# A nanobody interface on a Legionellales response regulatory domain

The target was a response regulatory domain-containing protein from a Legionellales bacterium, possibly represented by a single domain. Its site comprised a helical stretch from serine to leucine, the adjoining loop and strand, and nearby residues including part of the C-terminal helix.

Target sequence: MSEYKRTAVLVDDNESSHKFFLRSVENLSIDLKAYRDTDTAMKFLGENKPSILFLNIILPDKNGLTFLGELRKLPLHAKTPVIMLTSNDYSQDRTVGSELGVLDFIVKPMSMRTITSIMLDYIK

Starting nanobody sequence: EVQLVESGGGLVQAGESLRLSCAASGSISRANNVGWYRQPPGKQREGVAAIFRYGSTNYAESVKGRFAISKANAKNTVYLQMNSLRPEDTAVYYCKVKLDGDKYWGQGTQVTVSS

Computed backbone of the complex, before any changes:
Amino acid sequence: MSEYKRTAVLVDDNESSHKFFLRSVENLSIDLKAYRDTDTAMKFLGENKPSILFLNIILPDKNGLTFLGELRKLPLHAKTPVIMLTSNDYSQDRTVGSELGVLDFIVKPMSMRTITSIMLDYIK
Amino acid sequence: EVQLVESGGGLVQAGESLRLSCAASGSISRANNVGWYRQPPGKQREGVAAIFRYGSTNYAESVKGRFAISKANAKNTVYLQMNSLRPEDTAVYYCKVKLDGDKYWGQGTQVTVSS
């Protein structure tokens, strides 16, 4: 298993989120890997640890917090830094995320400054 | 290993305020999140408030508008400001820190609110 330095992973089925994240890193030395569902994301995450994971709560195949629970059972992702993305700010989601060790929640719409600042805290 | 020590509990009358503190033995600036839980008499421990790494907060519905969580990273301390206290707020209050995949609990501080 390998740690991918300077790699951020996005899991979000929203096309606007993919375009937004791509623009956020276009002038940075950051390798962004973007996935639209948990099955395709797991092909990478099952073997590799990114510097940070941005994970949308609502995904077509699985709730993102459920997916994070599965990742936390893998030793590789026990400590992977995670930011949740959401269009809705539900207290129950924050309660579950707190137990799963998420760093924070970002309620859409997002700012590029916020996203790049967070990435640079974790990408070495 | 992080040790957590709560303080600021006590006996107060309904409508009064208390400020709880949780002193950490190590840095909490990189904690995933920090929070307060409480265990009312004869009930299960329940979440009260949390503050996340980048500053967003979460509150139990029963305390929204009355309680405020904050942290002072330079002091390695988490606070819970508790205003407009009610008898139902009577509980042992615990500090919790989630750091690097590990969770740490304090010993608890008693808050008792008389009518």

Nothing was measured experimentally: all structures and binding effects were computed predictions. Residues were numbered sequentially along each chain, without an antibody numbering scheme. Every mutation was in the binder, and each variant was compared with the working design, the best obtained up to that point.

## CDR2 and the surface from target S91 to F105

T57Y replaced a CDR2 threonine that only grazed target R94. With this mutation, the complex was predicted to be about as stable as before, and it was not kept. The tyrosine also just brushed R94, so the larger ring apparently found nothing useful to contact.

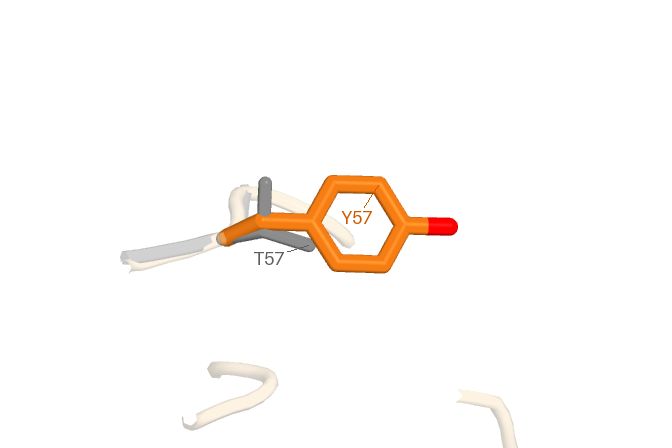
T57Y, with no target residue near enough to draw; close-ups show the old side chain in gray, the new one in orange and target residues in blue. Dashes in these pictures mark polar contacts in a single prediction; the description keeps to bonds found in a majority of the models.

F52Y/G55E altered a phenylalanine that packed against target R94, S98 and V102 through F105, and a glycine whose backbone hydrogen-bonded to target D104. The pair greatly underperformed the working design in predicted binding and was dropped. No reliable bound arrangement emerged. The added hydroxyl may have crowded the site, or the glutamate may have been repelled by D104; the two effects could not be separated.

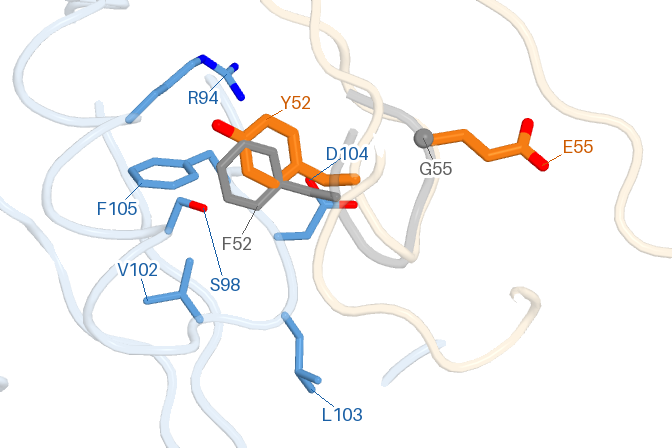
F52Y/G55E beside target R94, S98 and V102 through F105.

Y59P changed a residue whose backbone hydrogen-bonded to target S91. The modelled association deteriorated, and Y59 stayed. Proline hardly reached S91, and hydrogen bonds from binder N33 to target V102 and from binder Y37 to target E99 disappeared, although others formed in CDR3. Proline lacks an amide hydrogen and restricts the backbone, which may have shifted the binder's seating.

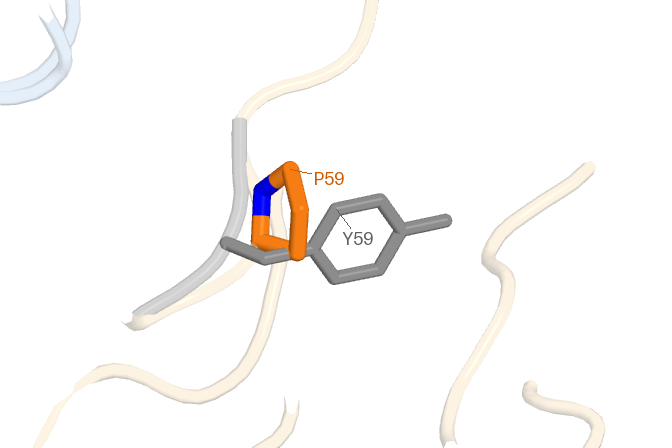
Y59P, with no target residue close enough to be shown.

## The loops around target E99 to G101

K103Q replaced a CDR3 lysine in marginal contact with target E99. The target was predicted to be held more tightly, and this variant became the working design. Glutamine was equally peripheral, so the contacts did not explain the gain.

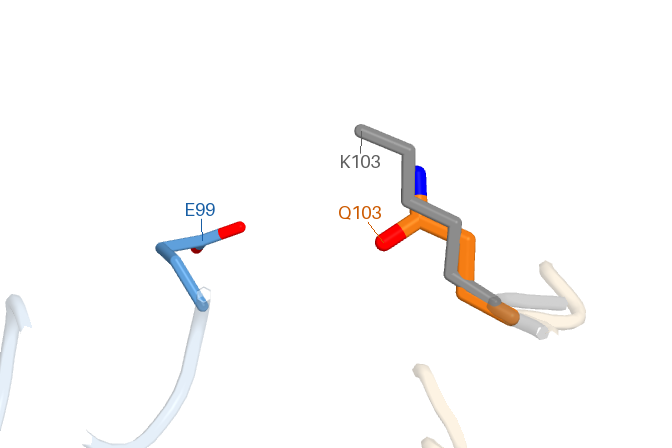
K103Q near target E99.

N58S/K98Y came next. Binder N58 had hydrogen-bonded to target S91 and T95 and packed on S91 and R94, while binder K98 had bonded to the backbone of target E99 and rested on target G101. Predicted affinity rose, and both mutations were carried forward. S58 kept only the R94 packing, and Y98 lay against target L100 and G101. The salt bridge from binder K96 to target E99 was lost, as was the bond from binder N33 to the target S98 side chain. Aromatic packing may have outweighed these exposed polar interactions, but neither mutation could be credited alone.

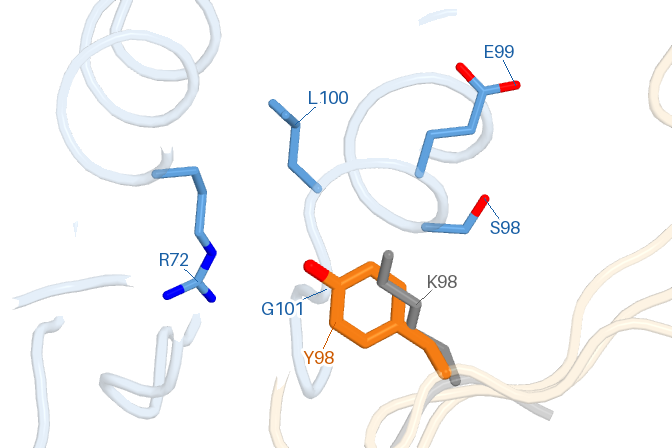
K98Y beside target R72, S98, E99, L100 and G101.

N32Y/Y54H changed two loops. Binder N32 had bonded to the backbone of target G101 and packed on G101 and L103; binder Y54 had packed on target I83, D104 and I118 and bonded to D104 and D121. The computed affinity trailed far behind that of the working design, and the pair was discarded. Y32 moved its hydrogen bond to the backbone of target K79. H54 kept D104 and contacted target Y122 but lost both isoleucines and D121, while binder G55 lost its bond to D104. Reduced hydrophobic burial was a plausible cause, although either mutation could have been responsible.

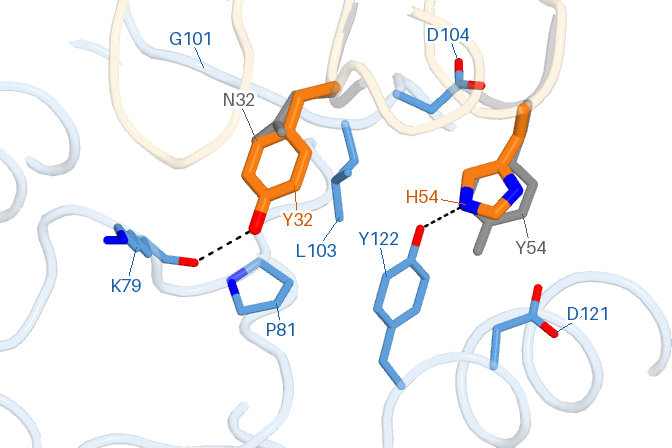
N32Y/Y54H with target K79, G101, L103, D104, D121 and Y122.

Y98L removed the ring lying on target L100 and G101. The resulting complex was expected to be much less stable, so tyrosine remained. Leucine touched G101 only, and a few new contacts elsewhere did not compensate. Hydrophobicity alone seemed insufficient without the reach to L100.

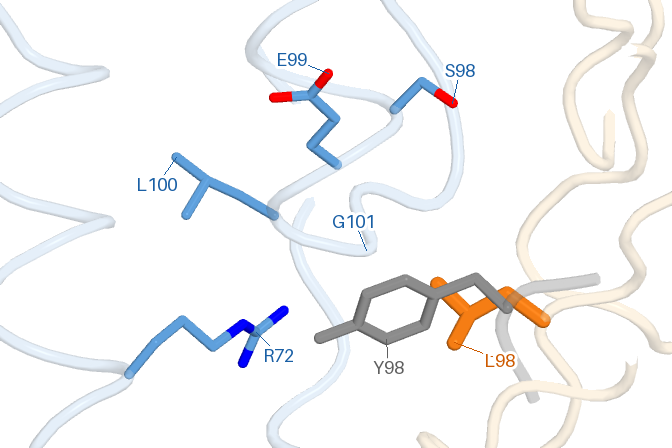
Y98L next to target E99, L100 and G101.

## CDR1 and CDR2 along the site

S29A changed a CDR1 serine that had no persistent target contact. It roughly matched the working design in predicted binding and was not adopted. Alanine made no steady contact either, consistent with a position outside the interface.

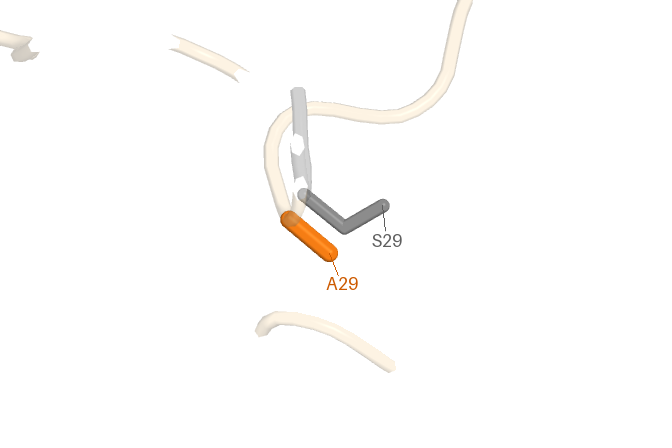
S29A, with no target residue within drawing range.

S56T added a methyl group to a serine that hydrogen-bonded to target R94 and D104. The modelled association held, and serine was retained. Threonine kept the D104 bond and packed on R94, while the backbone of binder T57 gained a bond to R94. The preserved hydroxyl and this exchange of contacts probably left the balance even.

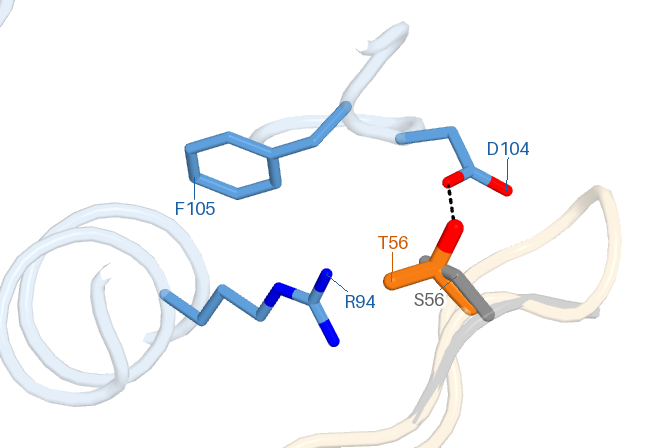
S56T beside target R94, D104 and F105.

## CDR3 beside target L100, A78 and K79

Y98Q put a polar side chain in place of the tyrosine covering target L100 and G101. The target was predicted to be held far more weakly, and the mutation was rejected. Like leucine, glutamine kept G101 but missed L100. A new salt bridge between binder D102 and target K79 did not make up the difference, again suggesting that the broad ring mattered.

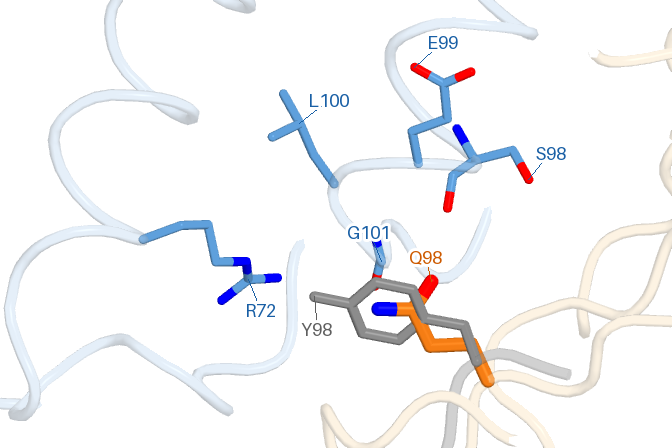
Y98Q near target E99, L100 and G101.

G101S gave a side chain to the binder's own G101, which only skimmed target A78 and K79. Predicted affinity was neither clearly raised nor lowered, so glycine stayed. Serine packed on both residues, and binder D100 gained packing on K79. A small side chain apparently fitted without adding much.

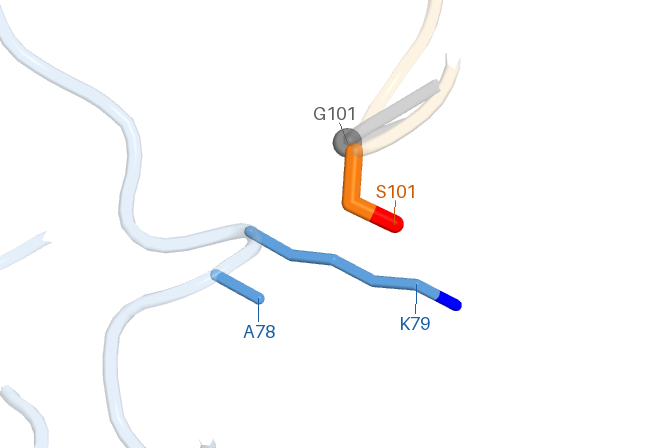
Binder G101S beside target A78 and K79.

## The central patch and its flanks

F52L replaced the ring that, in the working design, packed on target R94, S98, L103, D104 and F105. The computed affinity fell far short, and F52 was kept. Leucine lost R94 and L103, and binder S56 lost its bond to R94, despite new backbone bonds nearby. The smaller, branched side chain probably could not span this patch.

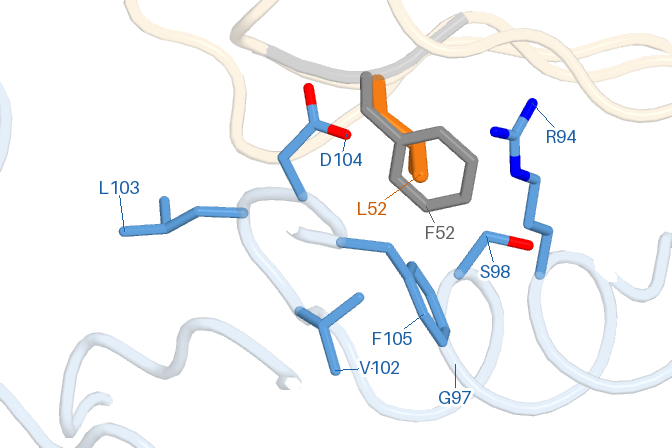
F52L among target R94, S98, L103, D104 and F105.

S58T/Y98W enlarged the serine resting on target R94 and the tyrosine on target L100 and G101. The complex was predicted to be about as stable as before, and the pair was not taken forward. T58 added a hydrogen bond to the backbone of target S91, while W98 covered target E99 as well as L100 and G101. This fitted a preference for an aromatic ring at binder position 98, though opposing effects of the two mutations could not be excluded.

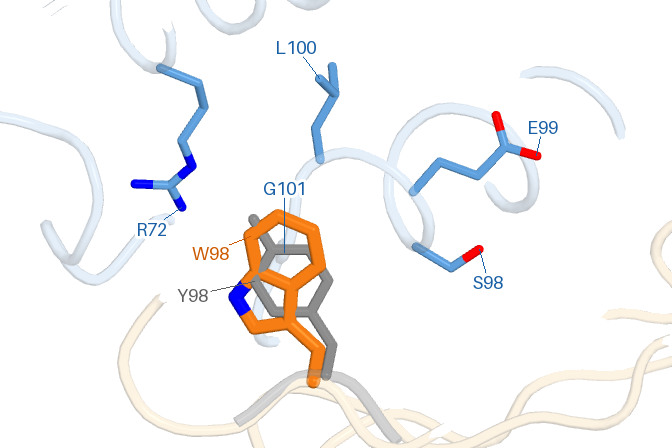
Y98W against target E99, L100 and G101.

G101I replaced the binder glycine at the fringe of target A78 and K79. It markedly underperformed the working design in predicted binding and was set aside. Isoleucine packed on the same two residues as serine had, so the contacts alone did not account for the loss. Its bulk may have strained the CDR3 loop.

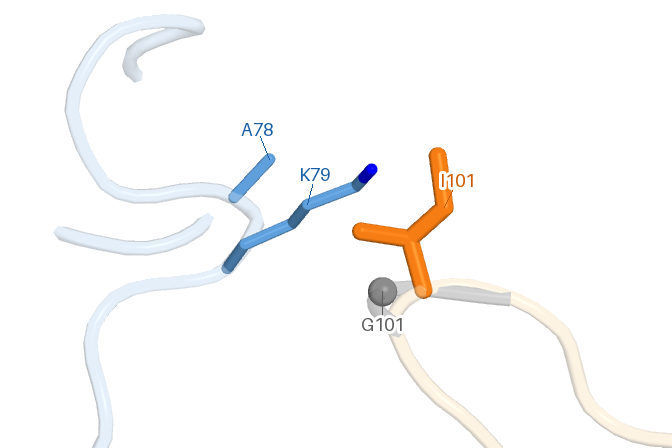
Binder G101I beside target A78 and K79.

F52K exchanged the ring between target R94 and F105 for a flexible, charged chain. The modelled association deteriorated sharply, and the mutation was dropped. No dependable binding geometry was obtained. Lysine probably lost the flat packing surface and brought a positive charge close to R94, which nearby target D104 did not appear to offset.

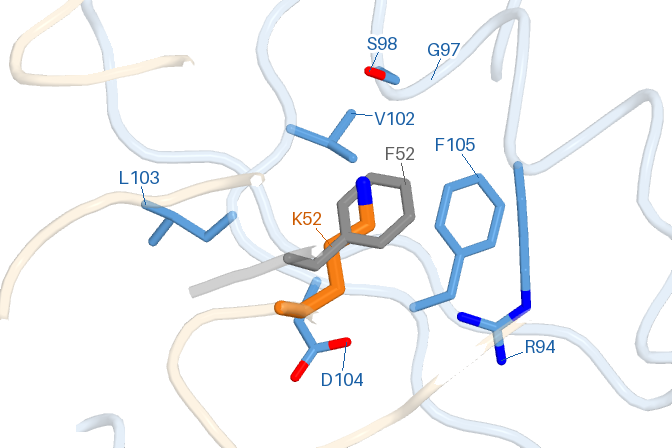
F52K with target R94, S98, L103, D104 and F105.

Y59G removed the side chain of a residue that by then made only slight contact with target S91. The target was predicted to be held about equally tightly, and Y59 was left in place. Glycine was similarly marginal. The ring thus seemed dispensable, and the earlier proline penalty more likely arose from the backbone, although it occurred in a different working design.

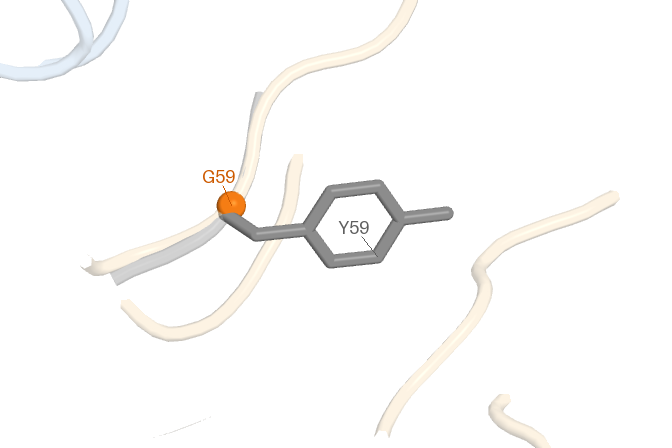
Y59G, with no target residue near enough to appear.

G101Y placed an aromatic ring at the binder glycine bordering target A78 and K79. Predicted affinity was greatly lowered, and glycine was retained. Tyrosine packed on K79 and hydrogen-bonded to its backbone, but these contacts brought no net benefit. Together with serine and isoleucine, this suggested that the position accommodated only small residues.

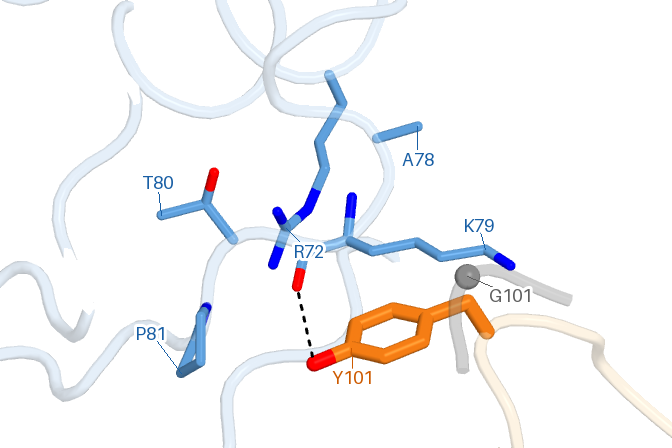
Binder G101Y near target R72, A78, K79, T80 and P81.

## The interface as a whole

The best design carried N58S/K98Y/K103Q. It was predicted to bind far better than the starting nanobody, and its interface was modelled with confidence.

Final sequence: EVQLVESGGGLVQAGESLRLSCAASGSISRANNVGWYRQPPGKQREGVAAIFRYGSTSYAESVKGRFAISKANAKNTVYLQMNSLRPEDTAVYYCKVYLDGDQYWGQGTQVTVSS

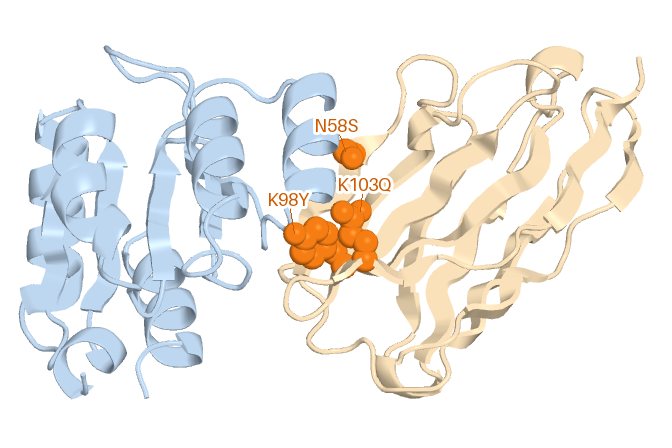
The final complex, with the target in pale blue, the binder in pale orange and the side chains that differ from the start as orange spheres.

The predictions favored aromatic packing at two binder positions: phenylalanine at 52, spanning target R94, S98 and L103 through F105, and tyrosine at 98, covering target L100 and G101. Tryptophan at 98 was comparable when paired with T58. Binder Y54, which reached target I83, I118 and D121, and binder N32, on target G101 and L103, were best kept, although they were only changed together.

The favored design also hydrogen-bonded to the target backbone at S98 and G101 through L103, using binder N32, N33 and R53, and to target D104, using binder residues 54 to 56. Serine or threonine suited binder position 56, serine served at 58, and glutamine was preferred to lysine at 103. Binder positions 29, 57 and 59 tolerated some change.

The predictions argued against leucine or lysine at binder position 52, leucine or glutamine at 98, proline at 59, bulky residues at 101, and the pairs F52Y/G55E and N32Y/Y54H. Extra peripheral contacts did not compensate for lost aromatic packing.